The target was a chemotaxis protein from Erysipelotrichaceae: MATITTNKTKQVVMRNRIDVDGVPCKFQEYTINSDDPAKFNKSEWEADEAAKQLYKENRVAIRTAEAEFEDEVFALSEAMEAEKRRS

The starting antibody Fv, numbered sequentially along each chain, was: VH: QVQLVQSGAEVKKPGASVKLSCKASGFTFTLYFISWVRQAPGQGLEWMGEILPFSGSTNYAQKFQGRVTITADTSTSTAYMELSSLRSEDTAVYYCARLKLVRSRTIPGLPTLLLDSWGQGTLVTVSS VL: DIQMTQSPSSLSASVGDKVTITCHASQGINNDLAWYQQKPGKAPKPLIYAASNLQSGVPSRFSGGGSGADYTLTISSLQPEDFATYYCQQLGGSSFTFGQGTKVEIK

A model of the two together, with the target as the first chain:
């Protein structure tokens, strides 16, 4: 008689669009997997070629917004890590 | 600042149920396990169970399985613990506490856990 | 469940003494151990996490040590405000069991 087991997982994708005066500038995307929440994947990209200059002109403010979003990702990652440890 | 404020003292008869509340502030309520720990008069600490409000995930100590129900209301940032079929030995102070993921500053490796913030406690007296 | 046994159950010591409290787990717990101080009528206060890490605001006279199944809490120079009951707690199992406590009386 075969032993049947299951290993259920889930994935959370967090995405942020950073606008400068209403103009899209920078995107961030993080992917958190429930089977290893501490190791999440990051992607980022500019909205278009003009956004590269817009980013440069507003670097401090945009980097602050990027860091704030990353803090939210870390917080969720830690909650999922705690949940996994408690399962 | 992290704060857990618990409901007031209760007096119950054997066989009744009690439902206690624990209101959280100063942190993102949904992202931390909330534990319930009790202490009978003159006795030690006894972990009862926990909930992660984000997912609704619960764990209960085997001793309380079937009698304890832990819930959370994310709209009010409040955790609840209900204990049924009360007996005189359930007379105790009941605490809620936040479980935090913590990392060693001296030993690298996997993180550990800590009950880092505690409510003030709620006395439940069960007497005939 | 992982059983936690503290020793001694109580002790009396003079101000300035070095006090050592031990905690034995029924199996290895990989430093998933915390220490708490509780004064009468108060909630427990965390002192040590991950076996050896001092919580912020806790005086440096407190220290934690050990590994595997055997852990210690040390108060290097006992102060009058250290009169309390001390608990270890394992956080490595499915239930988070506490030791039975050690009452420290200053005399």
């Amino acid at each position: 008689m075969a032993t049947i087991t299951t290993n259920k997982t889930k994935q959370v994708v967090m995405r942020n669009r950073i606008d400068v005066d209403g103009v899209p500038c920078k995107f961030q995307e993080y992917t958190i997997n429930s089977d290893d929440p501490a190791k999440f994947n990051k992607s980022e990209w500019e909205a278009d070629e003009a956004a590269k200059q817009l980013y440069k002109e507003n670097r401090v403010a945009i980097r602050t917004a990027e860091a704030e979003f990353e803090d939210e990702v870390f917080a969720l990652s830690e909650a999922m890590e705690a949940e996994k440890r408690r399962s | 600042q992290v704060q857990l404020v618990q409901s007031g003292a209760e007096v119950k008869k054997p066989g009744a149920s009690v439902k206690l509340s624990c209101k959280a502030s100063g942190f993102t309520f949904t992202l931390y396990f909330i534990s319930w720990v009790r202490q009978a008069p003159g006795q030690g600490l006894e972990w009862m169970g926990e909930i992660l409000p984000f997912s609704g995930s619960t764990n209960y100590a085997q001793k309380f399985q079937g009698r304890v129900t832990i819930t959370a209301d994310t709209s009010t940032s409040t955790a609840y613990m209900e204990l049924s079929s009360l007996r005189s030995e359930d007379t105790a102070v009941y605490y809620c506490a936040r479980l935090k993921l913590v990392r060693s500053r001296t030993i690298p490796g996997l993180p550990t856990l800590l009950l880092d913030s505690w409510g003030q406690g709620t006395l439940v007296t069960v007497s005939s | 469940d992982i059983q936690m046994t503290q020793s001694p159950s109580s002790l009396s010591a003079s101000v300035g003494d070095k006090v050592t409290i031990t905690c034995h787990a029924s199996q290895g717990i990989n430093n998933d151990l915390a220490w708490y101080q509780q004064k009468p009528g108060k909630a427990p206060k965390p002192l040590i996490y991950a076996a050896s890490n001092l919580q912020s605001g806790v005086p440096s006279r407190f220290s934690g040590g050990g590994s595997g199944a055997d852990y210690t809490l040390t108060i290097s120079s006992l102060q009058p405000e250290d009169f309390a009951t001390y608990y270890c707690q394992q956080l490595g199992g499915s239930s988070f069991t506490f030791g039975q406590g050690t009452k420290v009386e200053i005399k």

All structures, and all verdicts on whether a substitution strengthened, weakened or maintained binding, were computed rather than measured.

## Round 1

VH T112P with VL L91I was predicted to be neutral, and the parent sequence was kept. Old and new side chains alike only grazed target R85, which may explain the tolerance. VH L99 gained packing against target R86 without evident benefit.

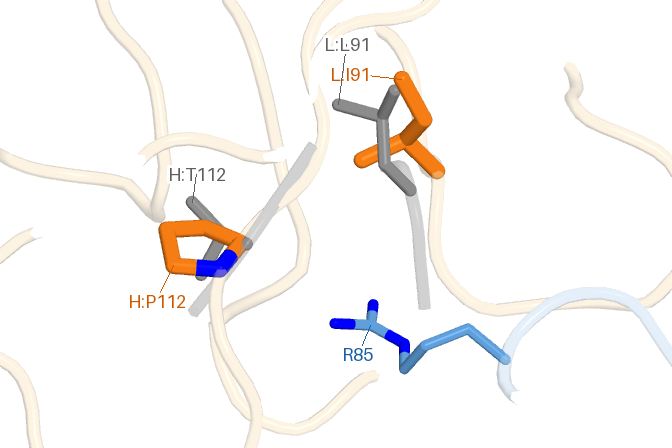
VH T112P and VL L91I near target R85, with old side chains gray, new ones orange and target residues blue. Dashes in these pictures mark polar contacts in a single prediction; the text goes by what most predictions agree on, which may be fewer bonds.

## Round 2

VH L52A/L113A ranked far lower than the parent sequence. VH L52 had rested against target E83 and VH L113 against target R85, and the variant could not be placed reliably. Alanine was probably too short to cover the hydrocarbon stems of these charged residues, though either truncation could have been responsible.

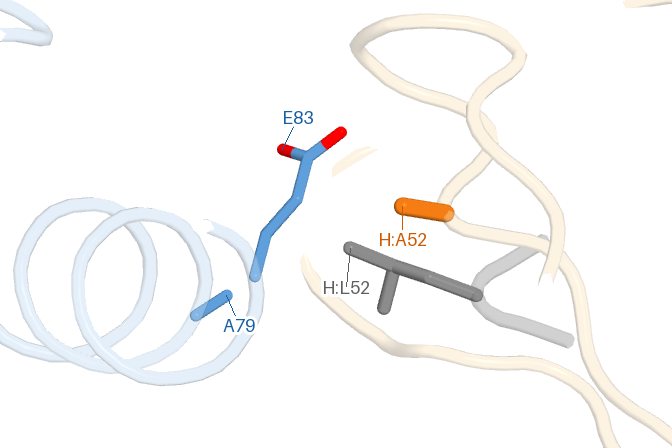
VH L52A with target A79 and E83.

## Round 3

VH L52F/L99I with VL S94G was predicted to be harmful. The phenylalanine reached beyond target E83 to A79 and M80, and VL G94 kept the backbone hydrogen bond to target R86. However, VH F33 and E50 stopped packing against that arginine, and VH position 99 lost its faint contact with it. Looser enclosure of the arginine may have outweighed the gains elsewhere.

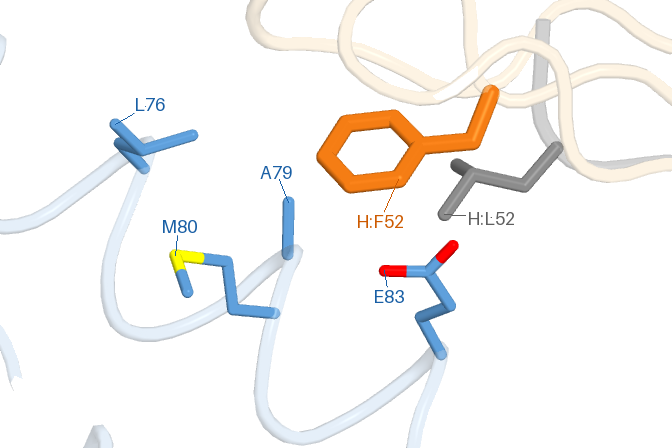
VH L52F with target L76, A79, M80 and E83.

## Round 4

VH L31M/F54D/P111L was predicted to be strongly deleterious. VH L31 had covered target A75 and A79, VH F54 had met target L76, and the VH P111 backbone had hydrogen-bonded to target R85. No dependable complex emerged. A carboxylate beside the target's leucine was a plausible liability, but was not tested alone.

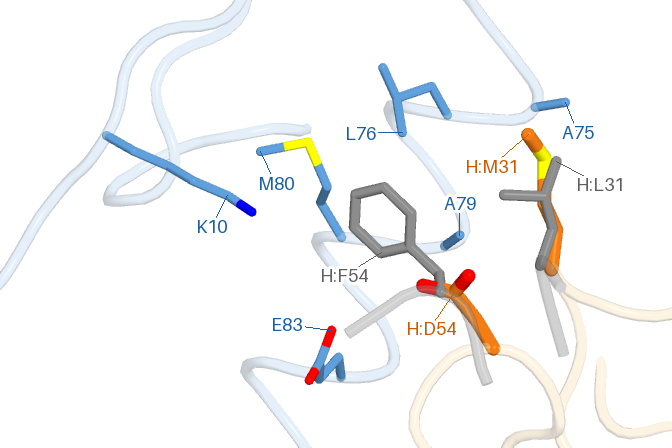
VH L31M/F54D with target A75, L76 and A79.

## Round 5

Combining VH L52K/R103K with VL L91E produced a design that ranked far lower. Its binding geometry was uncertain. One lysine replaced nonpolar packing on target E83, while the other replaced an arginine that bridged target E78 and E81; either might have been costly. VL L91 had only brushed target R85.

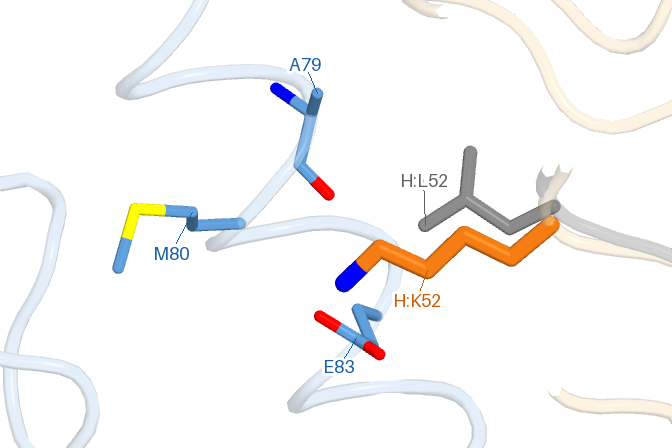
VH L52K, overlaid on the parent pose, with target A79, M80 and E83.

## Round 6

VH F54H/L113I was predicted to be very harmful. Histidine put a more polar ring where phenylalanine had met target L76, and isoleucine reshaped a side chain that had lain against target R85. Both could have impaired packing, although the model was too uncertain to show how.

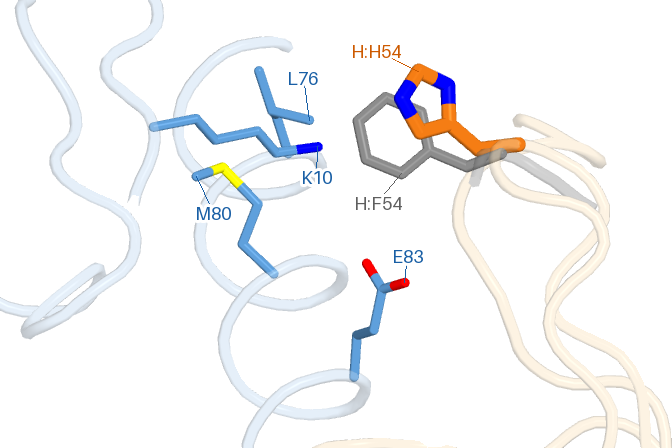
VH F54H with target K10, L76, M80 and E83.

## Round 7

VH L52I with VL D32S/G92S ranked lower. VH I52 only skimmed target A79 and E83, and VL S32 could not retain the aspartate's salt bridge to target R85. VL position 92 stayed out of steady contact. New packing by VH F54 on target A79 and E83 apparently failed to compensate.

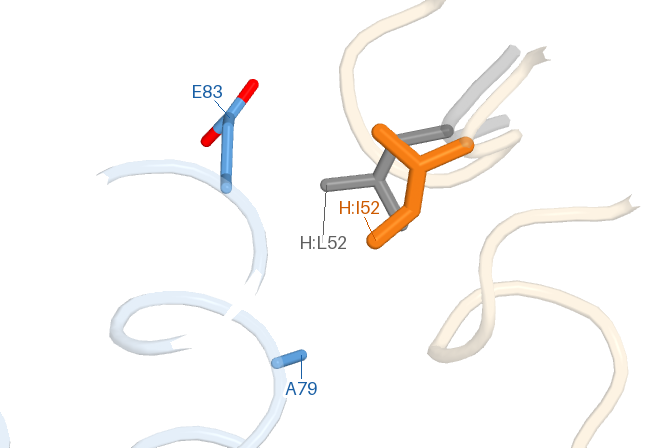
VH L52I with target A79 and E83.

## Round 8

The prediction for VH N59V/L101V with VL L91F was strongly deleterious, with no trustworthy bound structure. Valine lacked the amide with which VH N59 could hydrogen-bond to the target R86 backbone, and was perhaps too short to replace VH L101 against target E78, E81 and A82. The VL substitution added bulk near target R85.

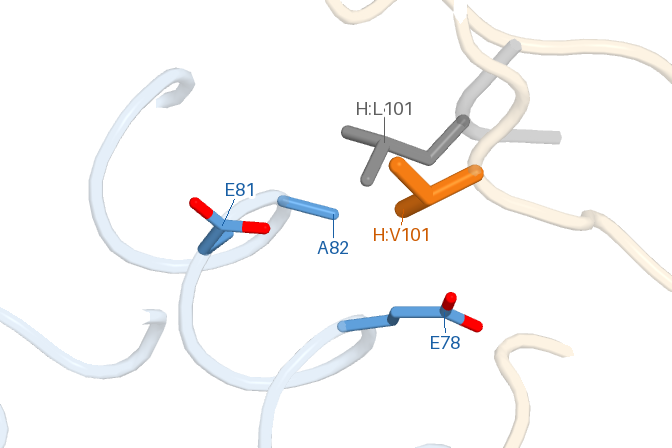
VH L101V with target E78, E81 and A82.

## Round 9

VH L31S/F33Y ranked far lower, and its position on the target was unresolved. Serine offered less nonpolar surface to target A75 and A79. Tyrosine added a hydroxyl to a ring lodged among target A82, E83 and R86, where there may have been little room for it.

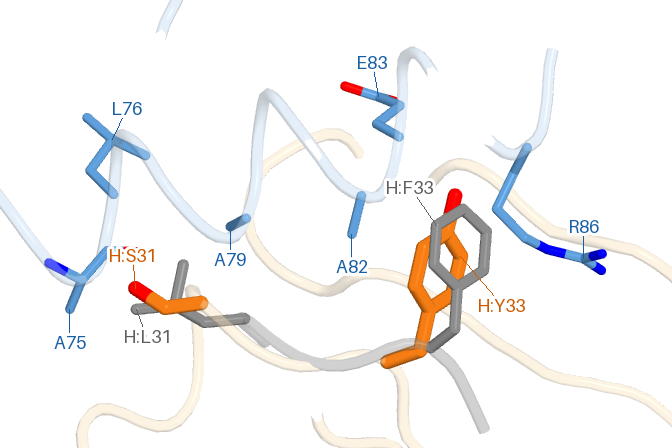
VH L31S/F33Y with target A75, A79, A82, E83 and R86.

## Round 10

VH P111V with VL L91E/S94Q was predicted to be beneficial, and all three substitutions entered the parent sequence. VH V111 and VL Q94 preserved the backbone hydrogen bonds to target R85 and R86, respectively, while VL E91 made no persistent contact. VH L113 now packed against target R86. Replacing proline may have let CDR-H3 settle around that arginine, but no single substitution could be credited.

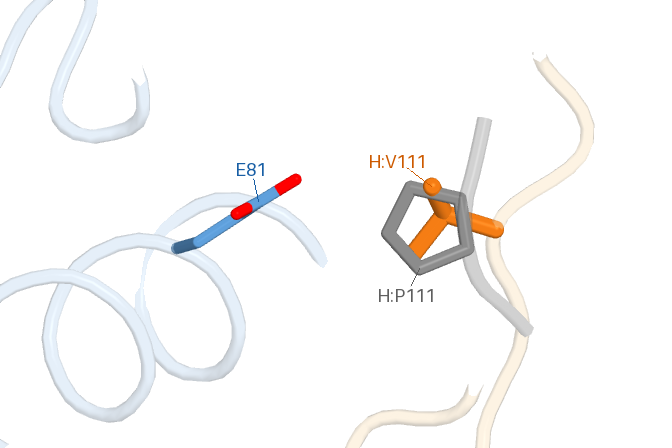
VH P111V with target E81.

## Round 11

VH F54V/L113I ranked lower than the new parent sequence. Valine lost the phenylalanine's contact with target L76, and isoleucine merely brushed target R85 and R86, where leucine had packed against the latter. Both replacements were hydrophobic, suggesting that reach and shape also mattered.

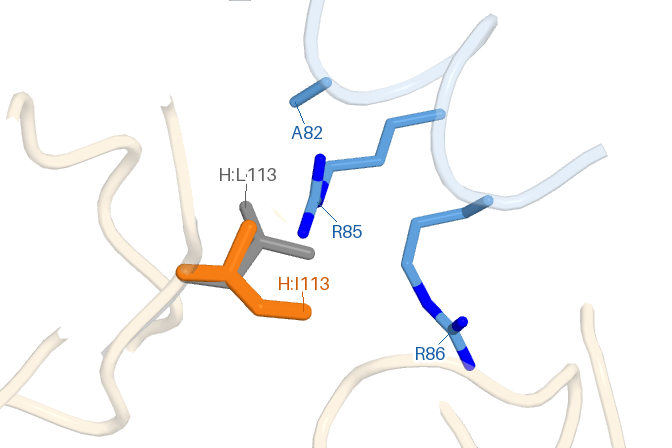
VH L113I with target A82, R85 and R86.

## Round 12

VH S55K/L101F was predicted to be highly deleterious. VH S55 had hydrogen-bonded to target E83, and VH L101 had fitted against target E81 and A82. Although lysine could in principle pair with glutamate, no convincing complex was found, perhaps because the larger side chains crowded the helix.

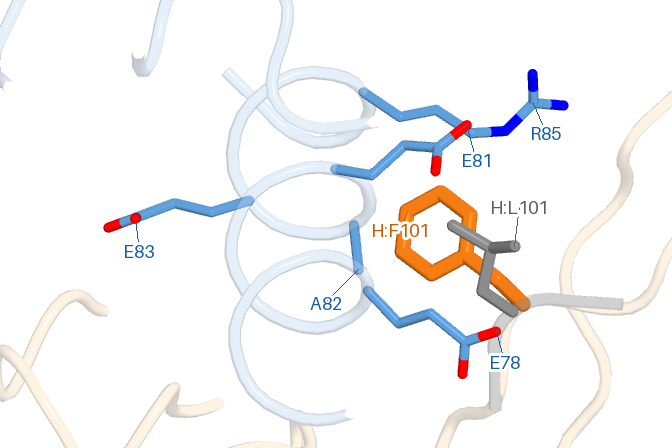
VH L101F, overlaid on the parent pose, with target E78, E81 and A82.

## Round 13

With VH S57P/R103Q, the design ranked far lower. Glutamine gave up the salt bridges to target E78 and E81 and made no lasting contact in return. Proline, like serine, remained marginal to target E83, but may have strained CDR-H2. A new salt bridge between VL E91 and target R85 did not rescue the variant.

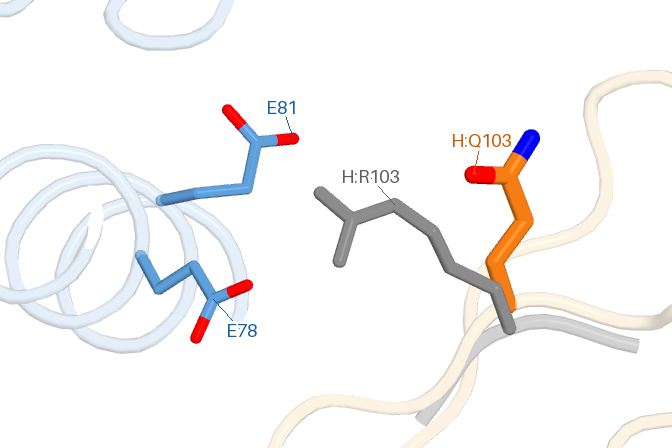
VH R103Q with target E78 and E81.

## Round 14

VH F54L/R103Y ranked higher and became the parent sequence. Tyrosine exchanged the arginine's salt bridges for a hydrogen bond and packing with target E78. VH L101 gained contact with that glutamate while losing target A82, and VH L54 touched target L76 only lightly. Tyrosine's ring and hydroxyl plausibly suited both the stem and tip of glutamate, although its contribution was not isolated.

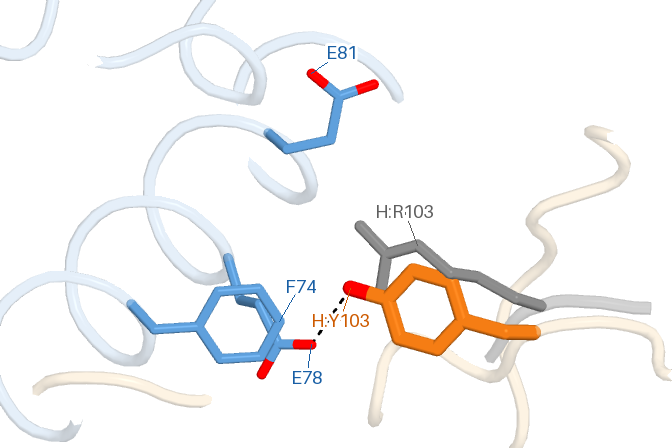
VH R103Y with target F74, E78 and E81.

## Round 15

VH L31P/L54I was predicted to be severely harmful. VH L31 had spanned target A75, L76 and A79, but proline retained only A75; VH I54 remained peripheral. VH N59 and VL Q94 also lost their hydrogen bonds to the target R86 backbone, and VH Y103 its packing on target E78, suggesting a disturbance across the interface.

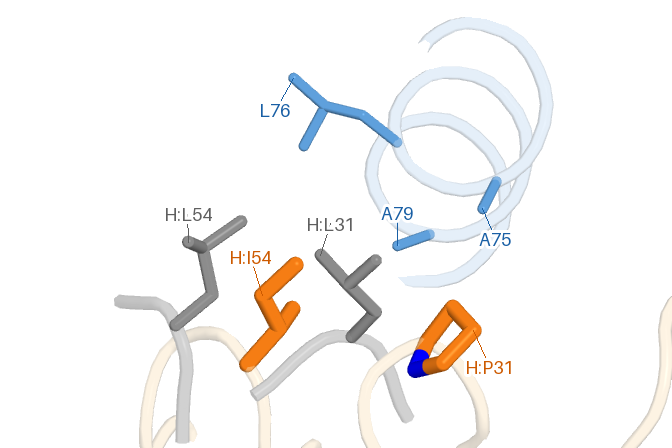
VH L31P/L54I with target A75, L76 and A79.

## Round 16

VH L52K/L99Q/V111T ranked far lower and yielded no reliable structure of the complex. The replaced residues had packed against target E83, R86 and R85, respectively. Each substitution increased polarity, consistent with these charged target residues favoring nonpolar neighbors along their stems.

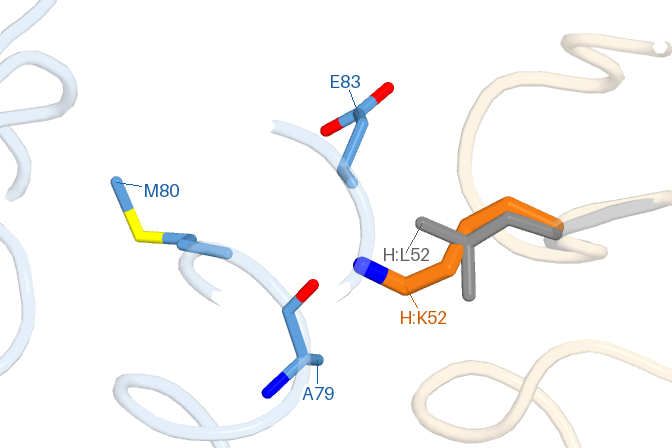
VH L52K, superimposed on the parent pose, with target A79, M80 and E83.

## Round 17

VH F33I/S55R/N59W was predicted to be strongly deleterious, leaving the binding mode undetermined. It removed the ring against target A82, E83 and R86, and put bulky residues in place of small hydrogen-bonding partners of target E83 and the R86 backbone. Lost contacts and crowding were both possible causes.

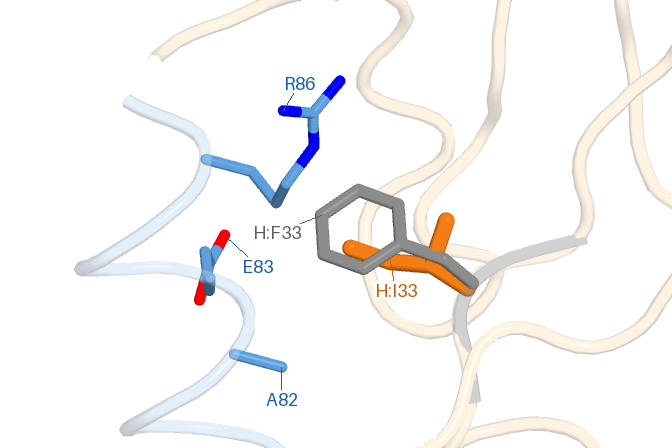
VH F33I, overlaid on the parent pose, with target A82, E83 and R86.

## What the predictions favored

The best design, from round 14, carried VH F54L/R103Y/P111V and VL L91E/S94Q. It ranked far higher than the start, with moderate confidence in its modelled interface.

Its sequence was: VH: QVQLVQSGAEVKKPGASVKLSCKASGFTFTLYFISWVRQAPGQGLEWMGEILPLSGSTNYAQKFQGRVTITADTSTSTAYMELSSLRSEDTAVYYCARLKLVYSRTIPGLVTLLLDSWGQGTLVTVSS VL: DIQMTQSPSSLSASVGDKVTITCHASQGINNDLAWYQQKPGKAPKPLIYAASNLQSGVPSRFSGGGSGADYTLTISSLQPEDFATYYCQQEGGQSFTFGQGTKVEIK

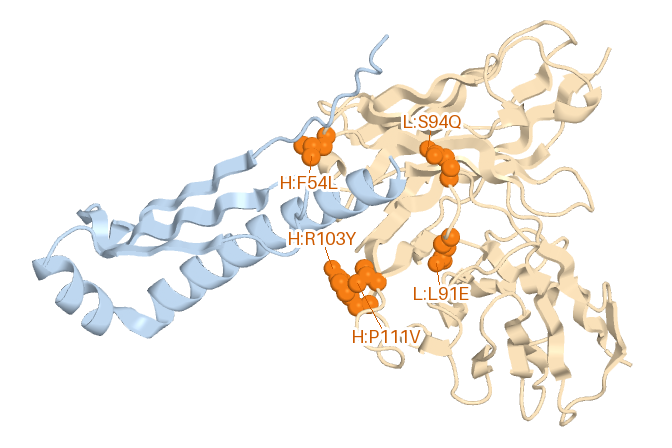
The final complex, with the target pale blue, the binder pale orange and the substituted side chains as orange spheres.

The predictions favored enclosing target R86 with nonpolar VH F33, L99 and L113 and VL F96, supported by a salt bridge from VH E50 and hydrogen bonds from VH N59 and VL G93 and Q94. Along the helix, they favored leucines at VH 31 against target A75, L76 and A79, at VH 52 against target E83, and at VH 101 against target E78 and E81. Small, polar VH S55 suited target E83, while VH Y103 and V111 combined packing with hydrogen bonding at target E78 and R85.

Because substitutions always came in groups, the liabilities remained inferences. The predictions argued against replacing leucine at VH 31, 52, 101 or 113, altering the VH F33 ring, enlarging VH S55, making VH 54 polar, or giving up the side-chain contacts of VH 59 and 103.